A protein surface crowded with charged side chains poses a difficult chemical problem. Water already solvates these groups well, so a binder must replace the interactions it displaces while finding enough nonpolar surface to pack against. The site considered here, on 4-carboxymuconolactone decarboxylase from Pseudomonadota, was of this kind, with glutamates, lysines and arginines interspersed among small residues in helices and loops.

The target sequence was: MSNAKESKKKPGKAKTAKASTGAEAGKARRTEVMGEAFVERAMGSMDGFTRPLQEWLNEHAWGSTWLRDGLDLKTRSLCTCSMLAALGRSTELKGHVRGAINNGASVIEIREVLLHSAIYAGAPAASEAFRAAKEVLAELGVEMPE

The starting design, a 74-residue minibinder, was: MSKRPTILMRSAVENGYKITAILDLESKVVFVFYRDKNNKNLKTVEIEDPDFSEEKFERLYREYLREWRREVRR

The two are predicted to dock like this:
């Protein structure tokens, strides 16, 4: 007599059997990195003009490299801060400085990343990045180095 | 015009390890991320339930948290 019911048993419906869509997993990763409030603002302020961008970001940014395990989240956040500093994207940088803190980056690590970016992006971009980062760190109540 | 949350997150840290559970009420999917002491992903669990609610999510999270704590305290 073969045992027939073991394959029907659900040792747990919660399995990693299938990857969800990139958008669903990306939105979850976005929330893990940036926080609930950030995602609620991004998705809550959408309209017909901006919705495709937010969906694209969830799928093709957060659902792509941010899902890869080759860098820990702290390191990936610090890389992101450096790139945004170099691009002069202060608004986005503020969000990702907050994300870096969420992922365990120190104020010193953030400082060093932004300073290093100045070598390649130039002093004006770095100055703007420091101003933006300092604003966020103050909002978070983080102790500034001497 | 207040809006009810459409995404919920719960997390805990124990012995340097981290668990994070996220419910997306629009897709009715929960993701659970497990992270080691270096914030590296150890595993990801995905759970679908068309009946997910905040209440079901809280119960699911408490169950996962209990199991996880048992493991990281060993």
């Amino acid at each position: 007599m073969s045992n027939a019911k073991e394959s029907k048993k659900k040792p747990g419906k919660a399995k990693t059997a299938k990857a969800s869509t990139g958008a669903e997993a990306g939105k979850a990763r976005r929330t893990e990195v940036m926080g609930e409030a950030f995602v609620e603002r991004a998705m809550g302020s959408m309209d017909g003009f901006t919705r495709p961008l937010q969906e694209w970001l969830n799928e093709h940014a957060w659902g792509s490299t941010w899902l890869r395990d080759g860098l820990d989240l702290k390191t990936r956040s610090l890389c992101t801060c450096s790139m945004l500093a170099a691009l002069g994207r202060s608004t986005e940088l503020k969000g990702h400085v907050r994300g870096a803190i969420n992922n365990g980056a120190s104020v010193i690590e953030i400082r060093e990343v932004l300073l290093h970016s100045a070598i390649y992006a130039g002093a004006p971009a770095a100055s703007e990045a420091f101003r933006a980062a300092k604003e966020v760190l103050a909002e978070l109540g983080v102790e500034m180095p001497e | 015009m207040s809006k009810r949350p459409t995404i919920l997150m719960r997390s805990a840290v124990e012995n340097g390890y981290k668990i994070t559970a996220i419910l997306d009420l629009e897709s009715k999917v929960v993701f659970v991320f497990y992270r080691d002491k270096n914030n590296k992903n150890l595993k990801t669990v995905e759970i679908e339930d068309p009946d997910f609610s905040e209440e079901k999510f809280e119960r699911l999270y408490r169950e996962y948290l209990r199991e996880w704590r048992r493991e990281v305290r060993r």

All structures and binding outcomes described here were computed, and none was tested by experiment. Each trial was compared with the parent sequence, meaning the best design up to that point, and every change refers to the binder.

In the starting model, the binder presented its strands to the target. Binder I7 lay against target K27, T31, V39 and E40, while binder I22, F31 and F33 gathered around target A28. Binder T6, I7 and M9 made backbone hydrogen bonds to target E40 or E36, and a loop bearing binder N39 and N41 reached toward target N103 and D69.

The first trial evaluated Y64F, in the binder's helix, and the predicted effect on binding was neutral. The tyrosine had only grazed target A14, and the phenylalanine made no persistent contact. The hydroxyl group apparently contributed little at this peripheral position. The starting design remained the parent sequence.

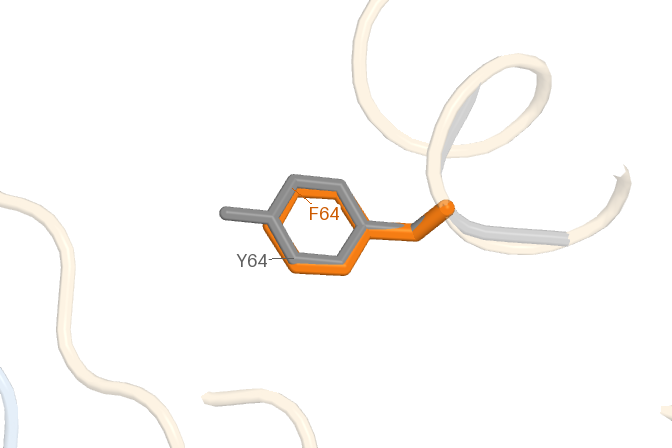
Y64F, with the old binder laid onto the new pose and no target residue near enough to draw; in the close-ups, old side chains are gray, new ones orange and target residues blue. These views use one predicted model apiece and draw its polar contacts as dashes; the text goes by what most predictions agree on, which may be fewer bonds.

When the loop change N38S was examined, predicted binding was diminished. The asparagine had made only glancing contact with target D72. The shorter serine lost it, and the binder adopted a different pose. So faint a contact hardly explained the result, although an effect on loop conformation was possible. The change was discarded.

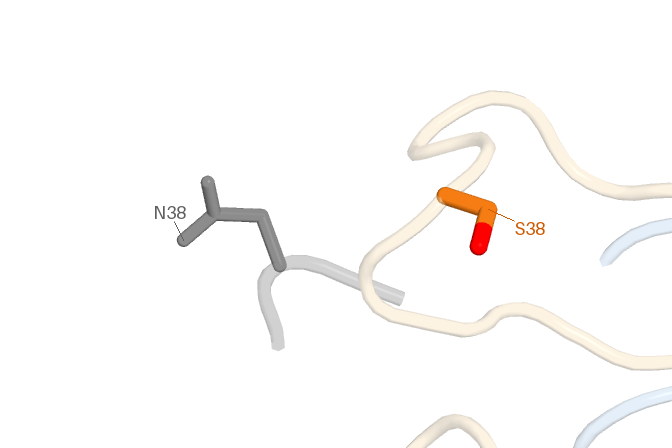
N38S, with the old binder laid onto the new pose and no target residue near enough to draw.

Under the F33V variant, in the third strand, the modelled interaction was strongly disfavoured. The phenylalanine had covered target A28, R29 and E32, whereas valine scarcely reached E32. Arginine and glutamate carry their charges on hydrocarbon stems, which, together with an alanine methyl group, can form a platform for an aromatic ring. Valine was probably too short to cover it, and F33 was retained.

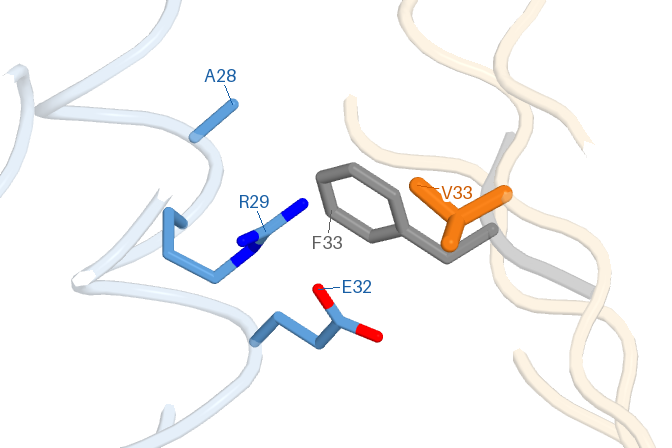
F33V beside target A28, R29 and E32.

The loop change E26K seemed to do little to predicted binding. Reversing the charge removed a salt bridge to target K27 and left the new lysine without a regular partner. The pose shifted, and binder I7 lost contact with target V39. An exposed ion pair often gains little over hydration of the separate charges, which may explain this tolerance. The parent sequence stood.

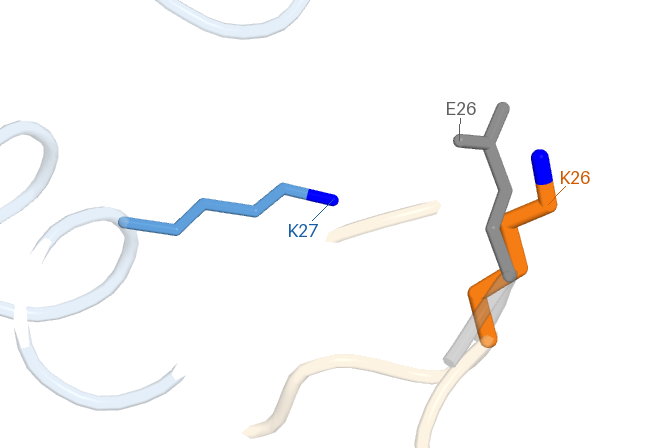
E26K beside target K27.

In mutant D24Q, altered in the second strand, predicted binding was preserved. The glutamine still packed against target K27, but traded the aspartate's salt bridge for hydrogen bonds to target E24 and the backbone of target A28. As the pose shifted, binder E26 also lost its bridge to K27, binder R35 switched from target E32 to D69, and binder T20 and S27 gained hydrogen bonds to target E32 and E24, respectively. One polar network appeared to substitute for another, and the change was not adopted.

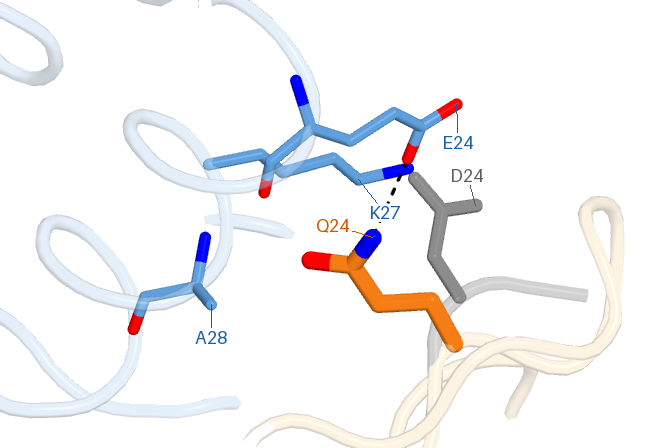
D24Q beside target E24, K27 and A28.

F33M was evaluated next, and the prediction was unfavorable. In a shifted pose, the methionine packed against target E32 but lacked the ring's contacts with target A28 and R29. Its penalty was smaller than that of valine, consistent with a longer side chain recovering part of the packing. Hydrophobicity alone thus seemed insufficient here, and the broad, flat phenylalanine stayed.

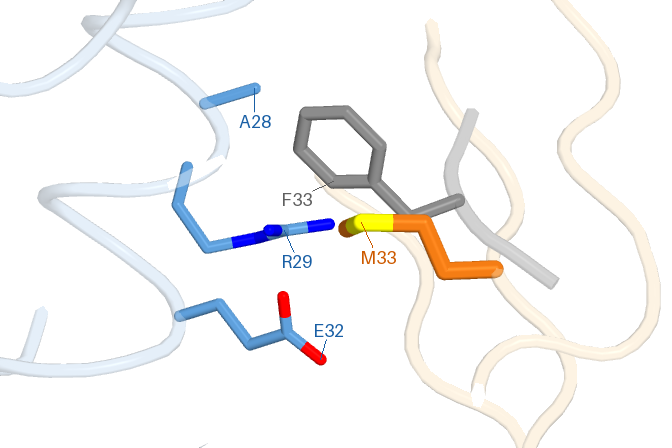
F33M beside target A28, R29 and E32.

The next trial examined I22V, in the second strand, and computed binding was enhanced. Valine kept the isoleucine's contacts with target A28 and T31 but no longer touched target E32. Elsewhere, binder E46 gained a hydrogen bond to the side chain of target S20. Removing one methylene group may have let the sheet settle more comfortably against the helix while preserving the β-branching that suits a strand. This variant became the parent sequence.

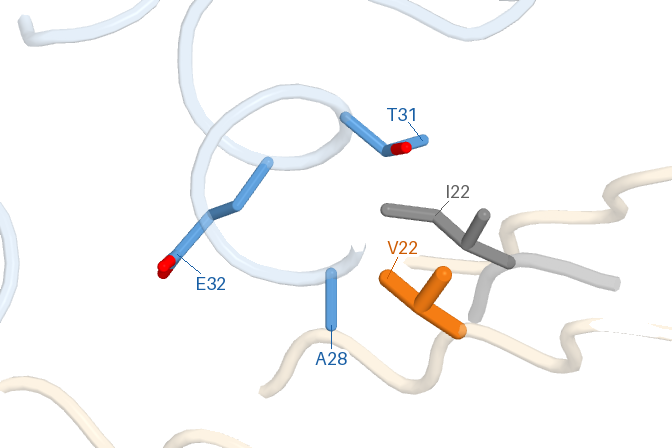
I22V beside target A28, T31 and E32.

With K18Q, in the same strand, the interaction was predicted to be disfavoured. The lysine had brushed target N102, while the glutamine found no lasting contact. The pose shifted and binder R35 moved away from the like charge of target R29, a separation that should have been helpful in itself. The lysine's reach or charge may have mattered, but the contacts gave no clear explanation. K18 was kept.

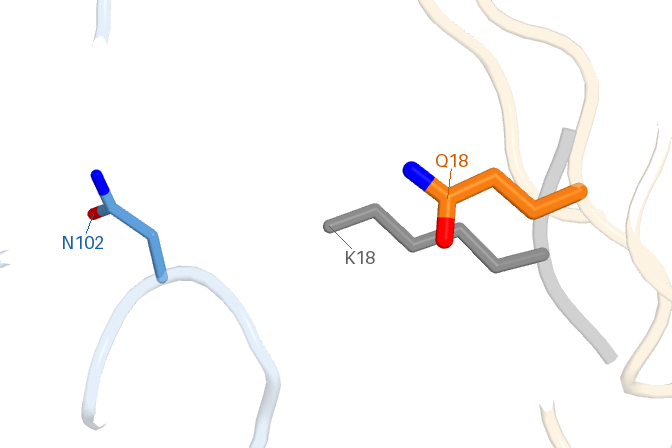
K18Q beside target N102.

The T20Y change, also in the second strand, seemed to hurt predicted binding severely. Both threonine and tyrosine packed against target E32. Binder R35 even gained packing against that residue and a hydrogen bond to target N103, while moving away from target R29. These contacts did not account for the loss. One possibility was that the bulky ring fitted poorly where a compact, β-branched residue had been. The change was rejected.

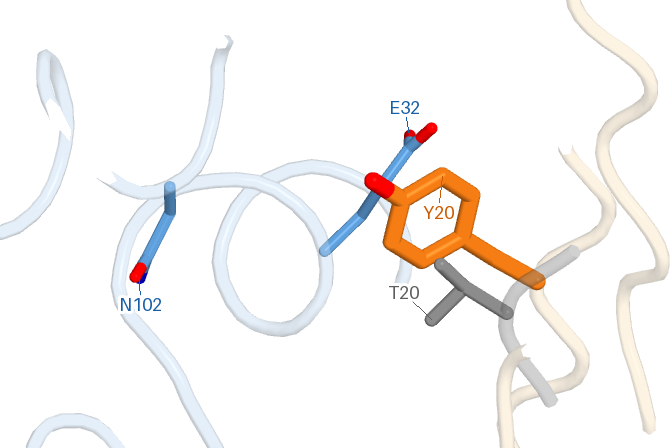
T20Y beside target E32 and N102.

For the loop mutant N38D, computed binding was essentially unchanged. Aspartate, like asparagine, made only marginal contact with target D72, and its negative charge brought no evident penalty. Aspartate closely resembles asparagine in shape and serine does not, so the two trials at this position suggested that geometry mattered more than charge. The parent sequence kept N38.

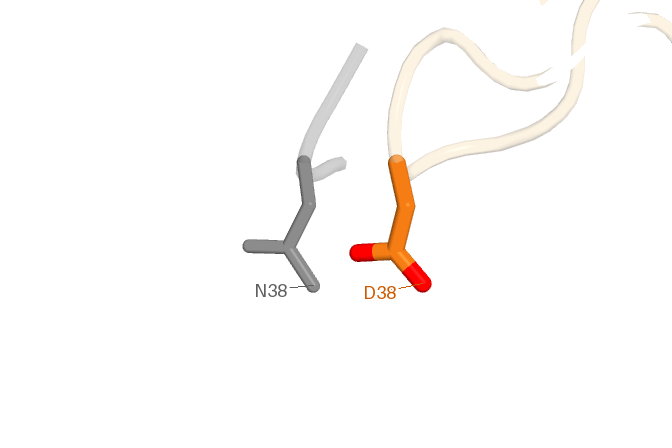
N38D, with no target residue near enough to draw.

K40R was evaluated in the same loop, and the predicted effect was favorable. The lysine had hardly touched target D72. Arginine packed against it and formed hydrogen bonds to the backbone of target D69 and G70. Binder N39 also gained a backbone hydrogen bond with target L73, binder T20 and R35 gained hydrogen bonds to target E32 and N103, respectively, and R35 drew away from target R29. Because the charge was conserved, the benefit probably arose from the guanidinium group, whose planar array of donors can engage neighboring carbonyl oxygens. The new parent sequence carried I22V+K40R.

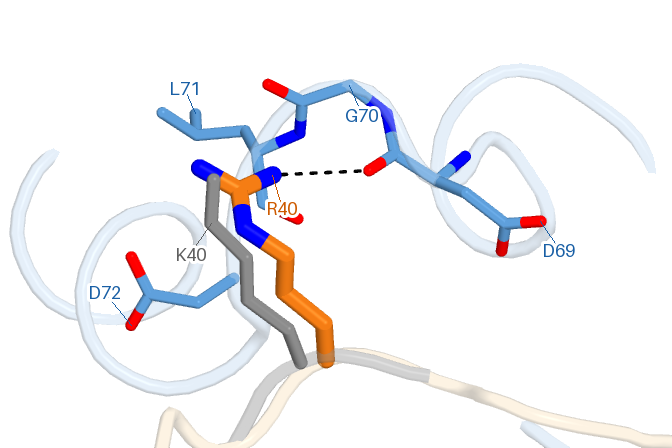
K40R beside target D69, G70, L71 and D72.

When S27E was examined, in the loop between the second and third strands, modelled binding was diminished. The serine had rested lightly against target E24. Glutamate packed against the same residue, but in doing so brought two carboxylates together, and their repulsion was the likely cost. Binder N41 also lost the hydrogen bond to target R29 that it made in the parent sequence. S27 was retained.

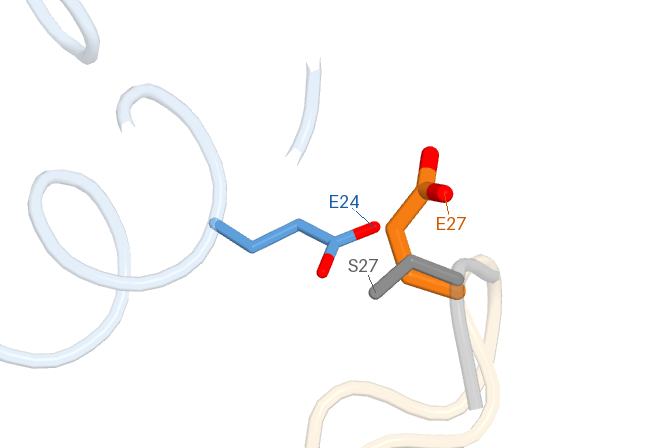
S27E beside target E24.

Under the N39G variant, the predicted interaction was largely unaffected. The asparagine had hydrogen-bonded to the backbones of target L73 and N103, whereas glycine only skimmed target D72 and L73. The pose shifted, binder T20, R35 and N41 lost hydrogen bonds, and R35 again approached target R29. A new salt bridge from binder R10 to target E36 may have compensated in part. The asparagine appeared dispensable, but the parent sequence was not replaced.

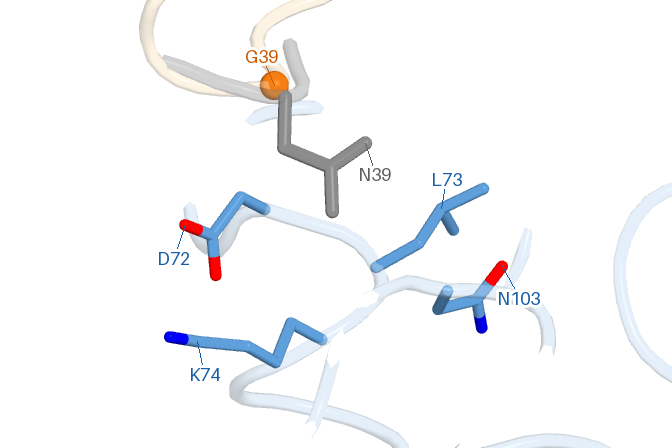
N39G beside target D72, L73, K74 and N103.

The combination P5V+M9T+N41K seemed to hurt predicted binding greatly. Binder position 5 remained on the fringe of target E40. In the first strand, threonine hydrogen-bonded to target E36 but lacked the methionine's packing against target T31 and E36. The loop lysine replaced a hydrogen bond to target R29 with a salt bridge to target D69. The pose shifted, and binder T20, R35 and N39 lost hydrogen bonds. Reduced packing at position 9 was a plausible contributor, but no single change could be blamed, and all were discarded.

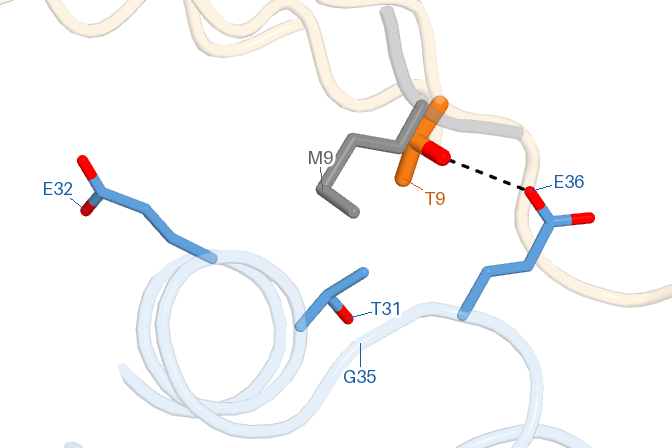
M9T beside target T31, E32, G35 and E36.

In mutant T6R+L8R+E48A, predicted binding was reduced. Binder R6 kept the backbone hydrogen bond to target E40 but lost the one made by the threonine side chain. Binder R8, replacing a leucine that had grazed target E36, formed a salt bridge with target E40. In the fourth strand, alanine gave up the glutamate's faint contacts with target K13 and S20. The pose shifted and binder N41 lost its bond to target R29. The added ion pair apparently failed to offset the combined costs, which could not be separated, and the parent sequence stood.

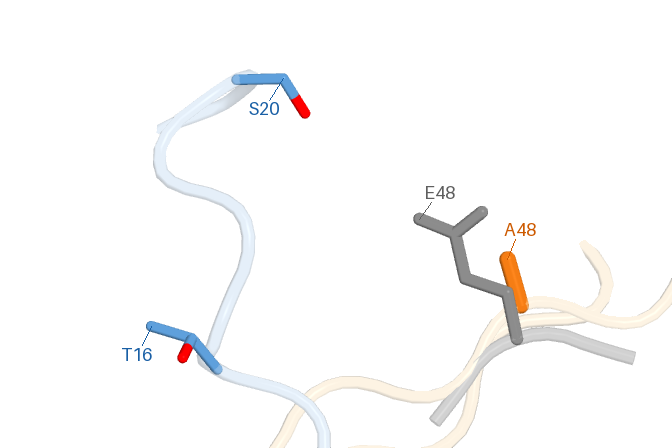
E48A beside target T16 and S20.

M9K was evaluated on its own, and the prediction was unfavorable. The lysine still packed against target T31 and E36, and it formed a salt bridge with E36, but the backbone hydrogen bond to that residue disappeared. In the shifted pose, binder I7 exchanged contact with target V39 for E36. Together with the variant containing M9T, this suggested that a polar partner for E36 was a poor substitute for a long, nonpolar side chain. M9 was kept.

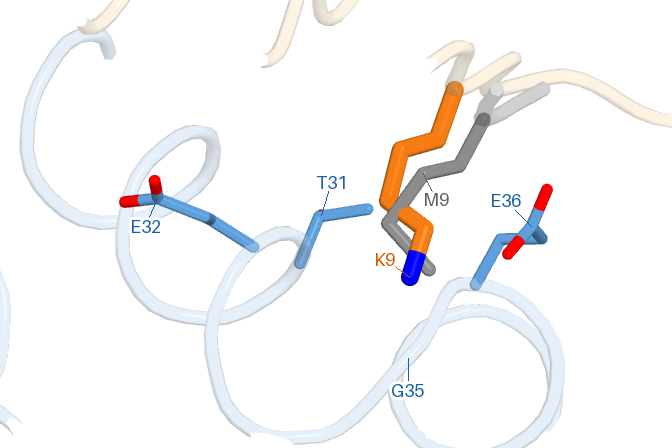
M9K beside target T31, E32, G35 and E36.

When V29I+N39G+N41E was examined, computed binding was enhanced. In the third strand, the valine had only skirted target E24, whereas isoleucine packed against target A19 and S20. Binder G39 kept the backbone hydrogen bond with target L73 but lost the bond to target N103. Binder E41 gave up the bond to target R29 and lay near the like charge of target D69. As the pose shifted, binder K18 gained a hydrogen bond to the backbone of target N102 and binder F31 reached target S20, while binder M9, T20 and F33 each lost some contact.

The new packing may have outweighed those losses. Since N39G alone had been neutral, the gain presumably required V29I, N41E or both, but neither was tried separately. All three changes were carried forward.

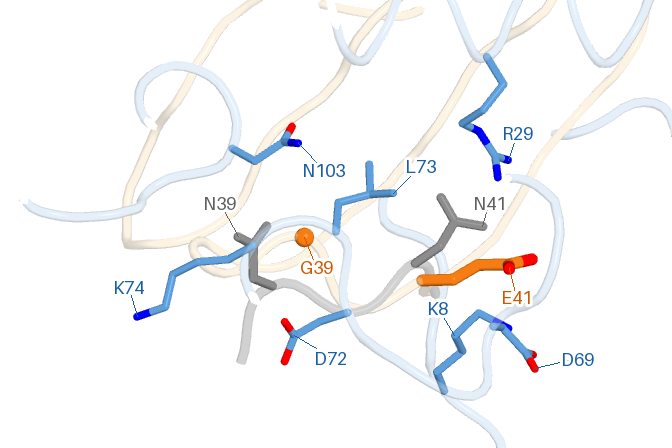
N39G and N41E beside target K8, R29, D69, D72, L73, K74 and N103.

The best design overall was therefore I22V+V29I+N39G+K40R+N41E. It was predicted to bind far better than the starting design, and its interface was modelled with confidence.

Its sequence was: MSKRPTILMRSAVENGYKITAVLDLESKIVFVFYRDKNGRELKTVEIEDPDFSEEKFERLYREYLREWRREVRR

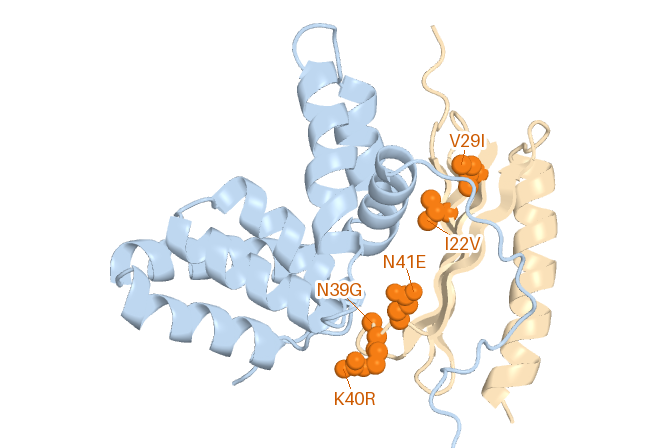
The final complex, with the target pale blue, the binder pale orange and the side chains that differ from the start as orange spheres.

Taken together, the predictions favored a closely fitted, largely nonpolar face against the target helix around A28 and T31. On the binder, this meant an aromatic ring at position 33, a compact valine at 22, threonine rather than tyrosine at 20, and methionine at 9. Binder I7 and F31 extended this face, and binder T6 and I7 hydrogen-bonded to target E40, although I7 and F31 were never varied. Isoleucine at 29 added packing against target A19 and S20, with its individual contribution unresolved.

Toward the target's loops, the predictions favored arginine at binder position 40, which ended in a salt bridge with target D72, and lysine at 18, which ended hydrogen-bonded to target N102. Position 38 accepted asparagine or aspartate, and position 39 accepted glycine. The changes to avoid were a smaller or more flexible side chain at 33, a bulky ring at 20, glutamine at 18, serine at 38, lysine at 9, and a carboxylate at 27 facing target E24. Salt bridges to target K27 were expendable, and new ones did not ensure an improvement, so the models generally favored good fit over additional charge pairs.